The starting design was an 81-residue helical minibinder that lay with its third and fourth helices against a mostly helical face of KhpA, an RNA-binding protein from Bacillota.

Target sequence: MQVELLKVIVRAIVSNPEAVKVTEERRQAQTILVLEVAPEDVGRVIGRQGRIIKAIRKVLRTAGGPRARYVTIDVVSR

Starting design: MSRAVRRGLRLMKRSDSPEIRRAASELERELERGDVDEAVEELLEELLAEDEDADDAEAAAIGFIAYVFLEYLRRRRRRRR

Co-folded model of the target and the binder:
Amino acid sequence: MQVELLKVIVRAIVSNPEAVKVTEERRQAQTILVLEVAPEDVGRVIGRQGRIIKAIRKVLRTAGGPRARYVTIDVVSR
Amino acid sequence: MSRAVRRGLRLMKRSDSPEIRRAASELERELERGDVDEAVEELLEELLAEDEDADDAEAAAIGFIAYVFLEYLRRRRRRRR
């Protein structure tokens, strides 16, 4: 659910949607979503002062509901 | 509908992306019909109001992100029927 939603959102806002990959890594109380984008899209996904990635995180939190795990989004390129 | 949300919709309607422009029309319609969960409306308003410093492209992208979430929730509700 959160992986698919993150992928859909990010593919909609980047220049190179074909490079977008999302994988999920789980730890005890924590979920890490590893978001891979093309290097030229990193700034677009993060936004100035983190505005874009912060908005994405809030959406993922809301989508997960009251039981949502801690979600970390690691943005990587290549 | 708040001033921030109206501004966000306006910026989406001016986007170079036909998909974002179409999303703006749908999002506006959903809000006017009151077909949006209150918690989601609060999130939408928070996202669009927070960033008066955001440039036009960022504001449009934030509005589009909210729309994508709304579409996702709509699809889930349709499955319950």

Helix 4 ran along a hydrophobic surface that included target L5, V8, I9, A12, I13 and V59. Helix 3 and the following loop met target A55, K58 and T62, with acidic side chains pairing with target K58 and R51. All structures and binding outcomes described here were computed, not measured.

The first trial, L43D/A61Y/I65W/F69L, changed four binder residues. L43 lay against target K58, V59 and T62, A61 grazed target I52, I65 met target I9, and F69 covered target L5, V59, T62 and A63. Predicted affinity fell sharply, and the complex could not be modelled reliably. A charge and two bulky rings may have been too much for this hydrophobic surface.

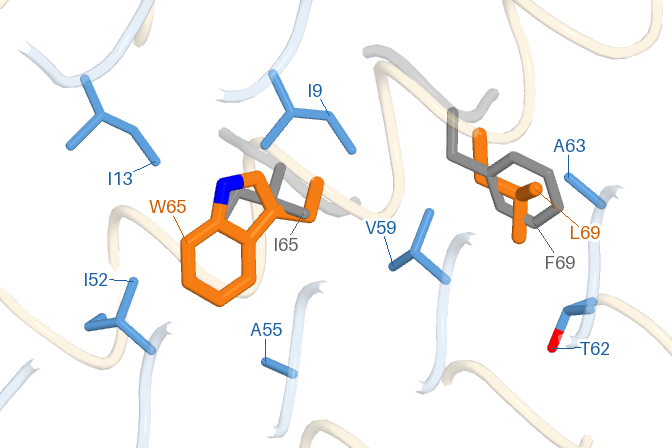
I65W and F69L near target I9, I13, V59 and A63, with old side chains gray, new ones orange and target residues blue. Throughout, dashed lines are the polar contacts of just the one model drawn; the description keeps to bonds found in a majority of the models.

Trial 2 was E46W/D51F/D53T/E58D. Binder E46 and D51 formed salt bridges with target K58 and R51, respectively, D53 brushed target R51, and E58 hydrogen-bonded to the backbone of target R48. Predicted binding was reduced. D58 paired with target R44 and R51, but F51 found no lasting partner, and the bridges from positions 46, 50 and 51 disappeared, which probably outweighed the gain.

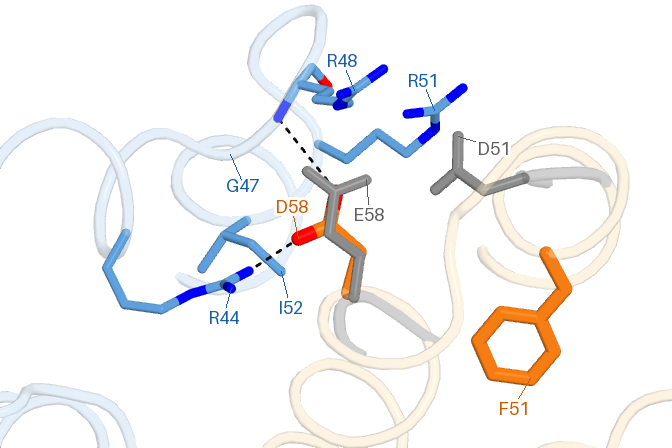
E58D and D51F beside target R44, R48, R51 and I52.

Trial 3 made the single swap F69V, replacing the ring that spanned target L5, V59, T62 and A63. Predicted affinity was lower. Valine reached only target V59, suggesting that this spot needed a larger side chain.

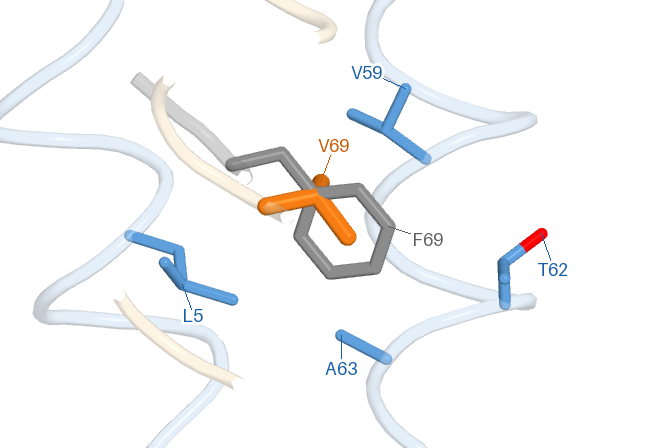
F69V with target L5, V59, T62 and A63.

In trial 4, A54G/A61P/I65M/R76Q altered residues that touched target R51, I52, I9 and M1, respectively. Predicted binding was greatly reduced, leaving no trustworthy placement for the binder. Proline may have distorted helix 4, although the swaps could not be judged separately.

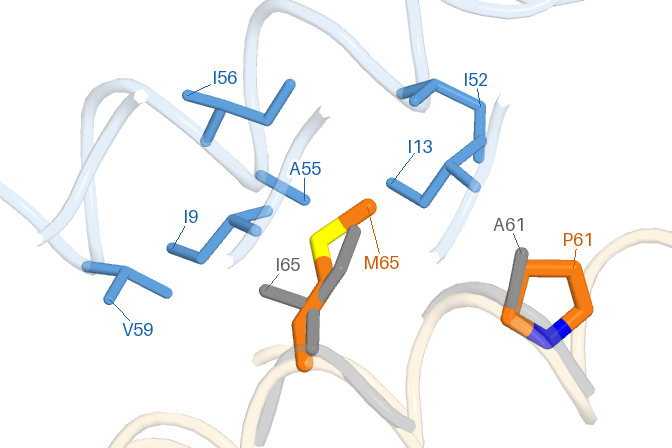
I65M and A61P near target I9, I13, I52 and I56.

Trial 5, F64D, exchanged the ring resting on target A12 and I13 for a carboxylate. Predicted affinity dropped steeply. Aspartate hardly reached either residue, and the bridge from binder D51 to target R51 was also lost. This nonpolar patch apparently needed hydrophobic cover and offered nothing to offset a charge.

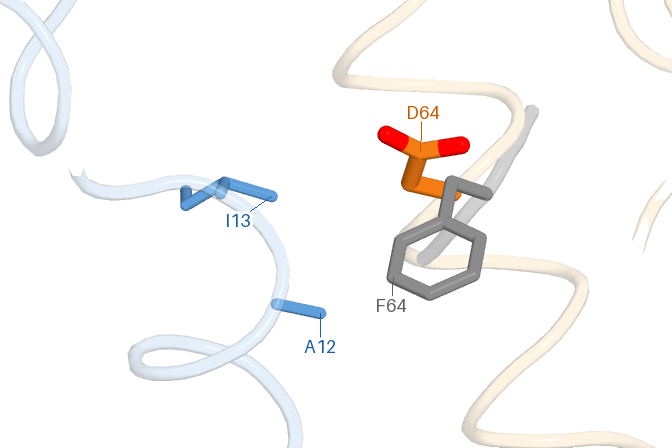
F64D opposite target A12 and I13.

Trial 6 combined L43I/E46Y/E50V/E58R. L43 sat against target K58, V59 and T62, both E46 and E50 paired with target K58, and E58 held the backbone of target R48. Predicted affinity was far lower, with no dependable binding arrangement. Removing three acids and adding an arginine likely made a poor match for this positively charged region.

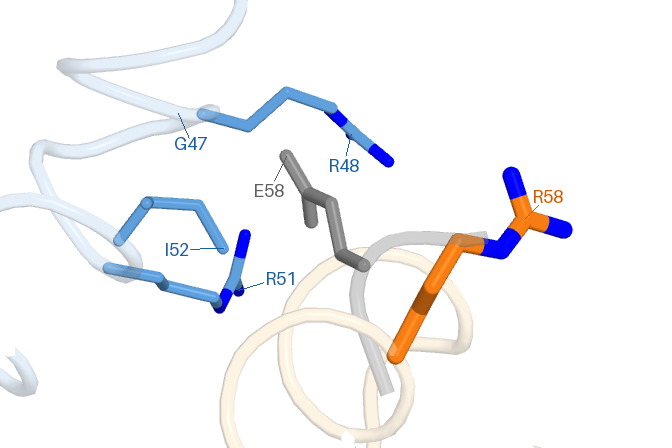
E58R near target R48, R51 and I52, with the variant laid onto the earlier design's pose.

Trial 7 tested I65L, an exchange of isomers at the residue touching target I9. The swap was expected to reduce affinity. Leucine nevertheless contacted target I13, A55 and I56 as well as I9. The contacts did not explain the loss, a reminder that touching more residues need not mean fitting better.

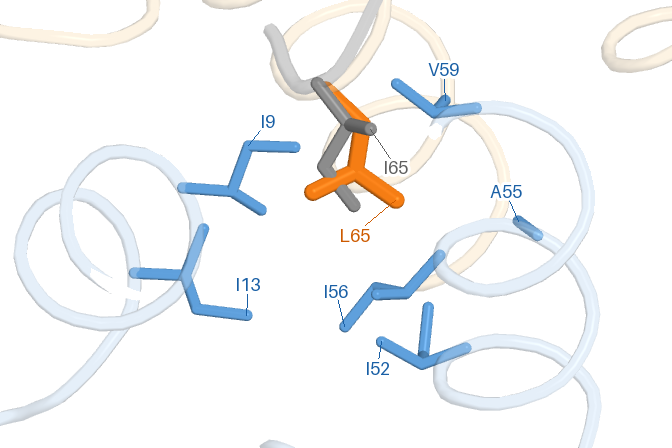
I65L among target I9, I13, A55 and I56.

Trial 8, E58T/Y72N, replaced the glutamate bonded to the backbone of target R48 and the tyrosine lying on target M1 and L5. Predicted affinity fell. T58 touched target R51 and I52 but lacked the hydrogen bond, while N72 kept only target L5. Either shortened side chain could have been responsible.

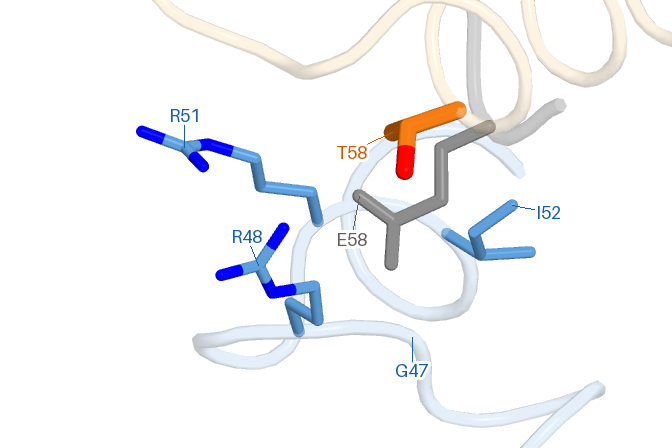
E58T beside target R48, R51 and I52.

Trial 9, F69Y, added a hydroxyl to the ring over target L5, V59, T62 and A63. Predicted binding was improved, and this variant replaced the start as the working design. Tyrosine kept target L5, V59 and A63, and binder V68 gained target A12, although contacts with target M1 were lost. No new hydrogen bond appeared, so a small shift in packing was a possible cause.

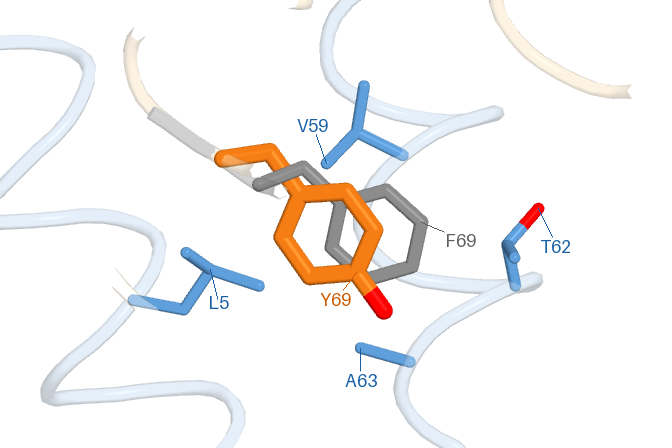
F69Y with target L5, V59, T62 and A63.

Trial 10 introduced A39R/D51N/V68I/Y72F. A39 had no regular partner and D51 paired with target R51. V68 lay on target V8, I9 and A12, and Y72 now lay on target E4, L5 and V8. Predicted affinity rose, and all four swaps entered the working design. I68 covered the same residues with more bulk, F72 reached target M1, and R39 skimmed target T62. Binder D53 took over the bridge to target R51 that N51 could not make. Fuller hydrophobic packing with the charge pairing preserved may explain the gain, but no swap was isolated.

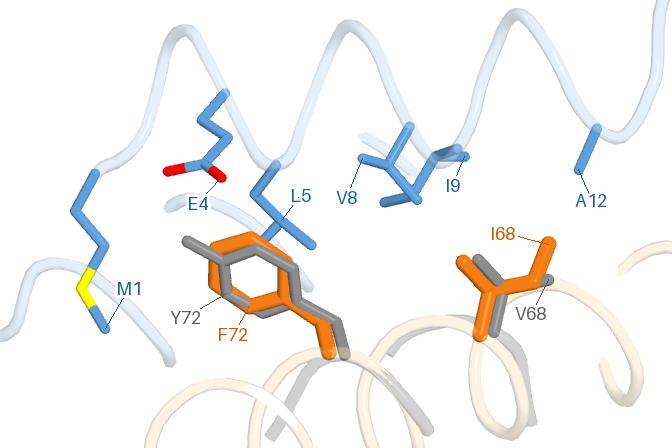
Y72F and V68I along target M1, E4, L5, V8, I9 and A12.

Trial 11 was N51H/E58F/F64S/Y69V. N51 lightly touched target R51, E58 engaged target R48 and R51, F64 covered target A12 and I13, and Y69 met target L5, V59 and A63. Predicted binding was severely reduced, and the binder's position became uncertain. This agreed with the earlier losses on removing the ring at either 64 or 69.

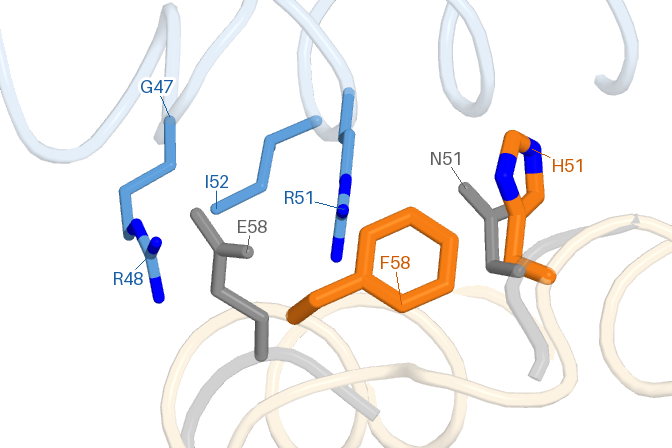
E58F and N51H near target R48, R51 and I52.

In trial 12, E19G/F64V changed a helix 2 residue at the fringe of target A12 and the ring on target A12 and I13. Predicted affinity was much lower, and no convincing complex emerged. Valine was perhaps too small despite being hydrophobic, though glycine could also have loosened helix 2.

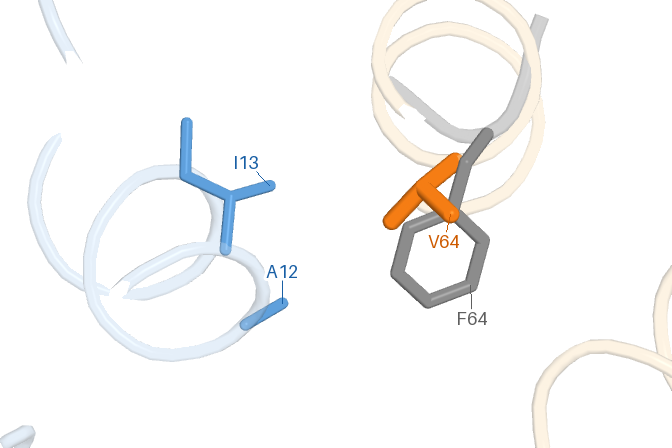
F64V facing target A12 and I13.

Trial 13, A61L/R81Q, changed the alanine that just reached target I52 and the terminal arginine, which had no persistent contact. Predicted affinity was higher, and the working design took on both swaps. L61 nestled against target I13, R44 and I52, while Q81 stayed clear of the target. Leucine filling spare room was the likelier explanation, although it was not tested alone.

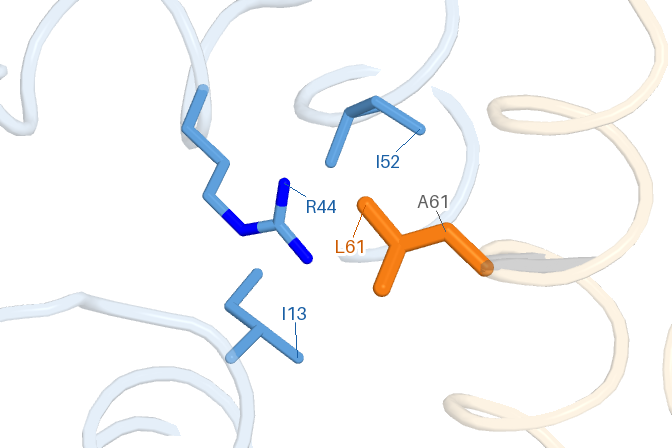
A61L with target I13, R44 and I52.

Trial 14 applied D53L/L61G/I62V/F72Y. D53 paired with target R51, L61 met target I13, R44 and I52, I62 touched target I52 and A55, and F72 lay on target E4 and L5. Together the swaps were expected to reduce affinity. Y72 gained a hydrogen bond to target E4, but L53 lost the salt bridge, G61 lost contact altogether, and V62 kept only target A55. The new bond presumably could not repay those losses.

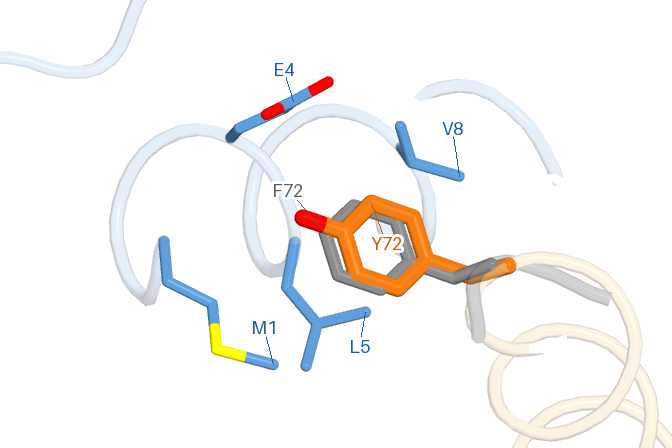
F72Y beside target M1, E4, L5 and V8.

Trial 15, L43V, shortened the side chain against target K58, V59 and T62. Predicted binding was essentially unchanged, and the working design kept leucine. Valine retained target K58 and V59 while binder R39 settled onto target T62, possibly compensating.

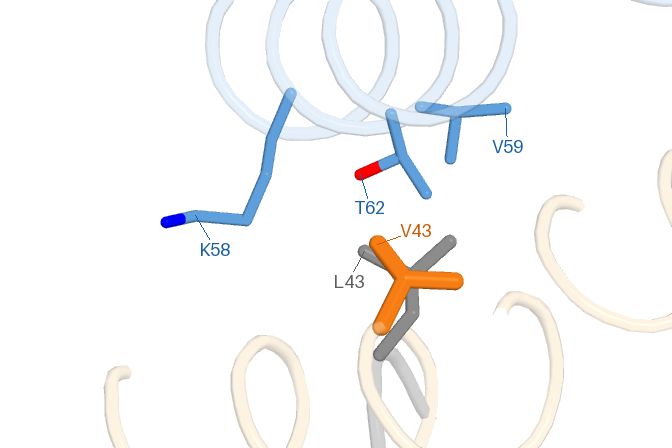
L43V with target K58, V59 and T62.

Trial 16, G8F/L43V, paired that same swap with one at a helix 1 glycine that made no regular target contact. Predicted affinity fell. F8 also stayed off the target, V43 touched only target T62, and E58 lost its backbone hydrogen bond. Since L43V alone was neutral, the added ring may have shifted the binder's helices.

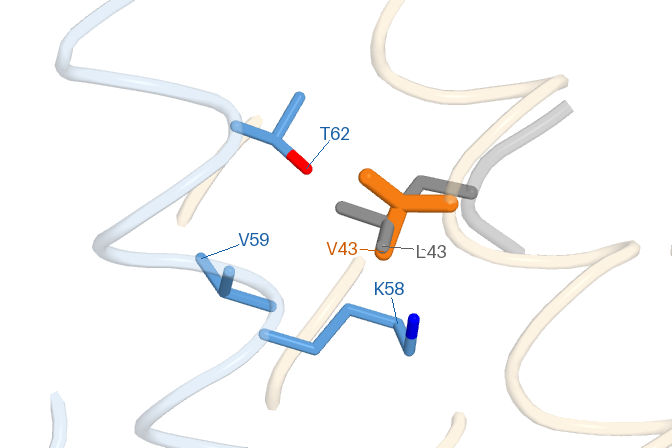
L43V, in the variant also carrying G8F, near target K58, V59 and T62.

Trial 17 was E58D/E71R. E58 bonded to the backbone of target R48, paired with target R51 and touched target I52, whereas E71 had no stable partner. Predicted affinity stayed about level, and neither swap was kept. D58 retained only target I52, and R71 remained unengaged. Why the lost polar contacts cost so little was unclear.

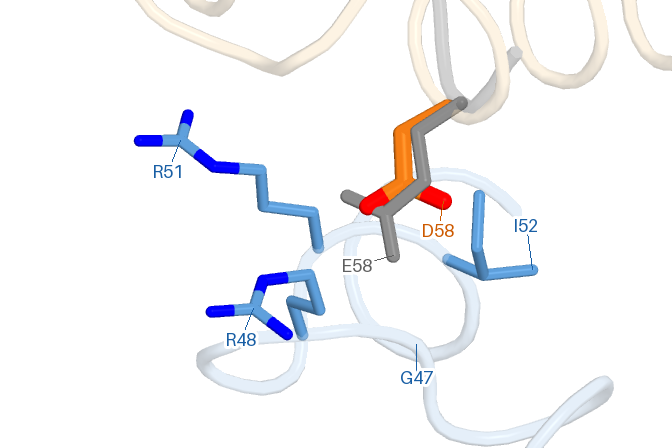
E58D beside target G47, R48, R51 and I52.

The best design overall was that of trial 13, carrying A39R/D51N/A61L/V68I/F69Y/Y72F/R81Q. Its interface was modelled with confidence, and its predicted affinity was far higher than at the start.

Final design: MSRAVRRGLRLMKRSDSPEIRRAASELERELERGDVDERVEELLEELLAENEDADDAEAALIGFIAYIYLEFLRRRRRRRQ

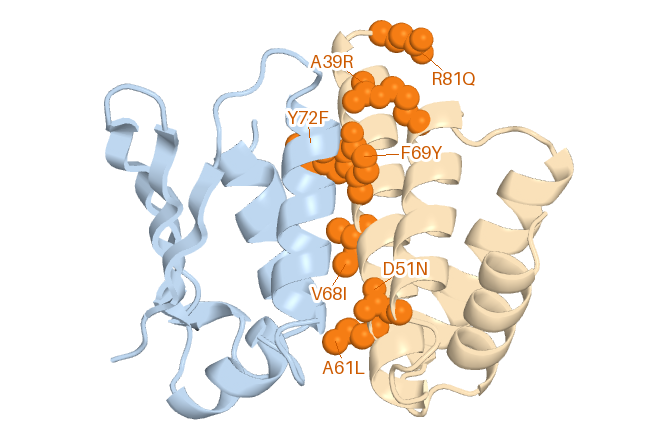
The final complex, with the target pale blue, the binder pale orange and side chains that differ from the start as orange spheres.

For this target, the predictions favored a hydrophobic face on binder helix 4. It needed phenylalanine at 64 over target A12 and I13, and an aromatic ring at 69, preferably tyrosine, against target L5, V59 and A63. Isoleucine was preferred to leucine at 65. L61, I68 and F72 extended this face, though each was favored only in combination with other swaps. On helix 3, position 43 accepted leucine or valine.

Beside that face, the predictions favored acidic partners for the target's basic residues: binder E46 and E50 for target K58, and binder D53 and E58 for target R51, with aspartate apparently tolerated at 58. They argued against a charge at 64, small side chains at 64 or 69, and stripping several acids at once. Less certainly, they also disfavored proline or glycine at 61 and a bulky ring at 8.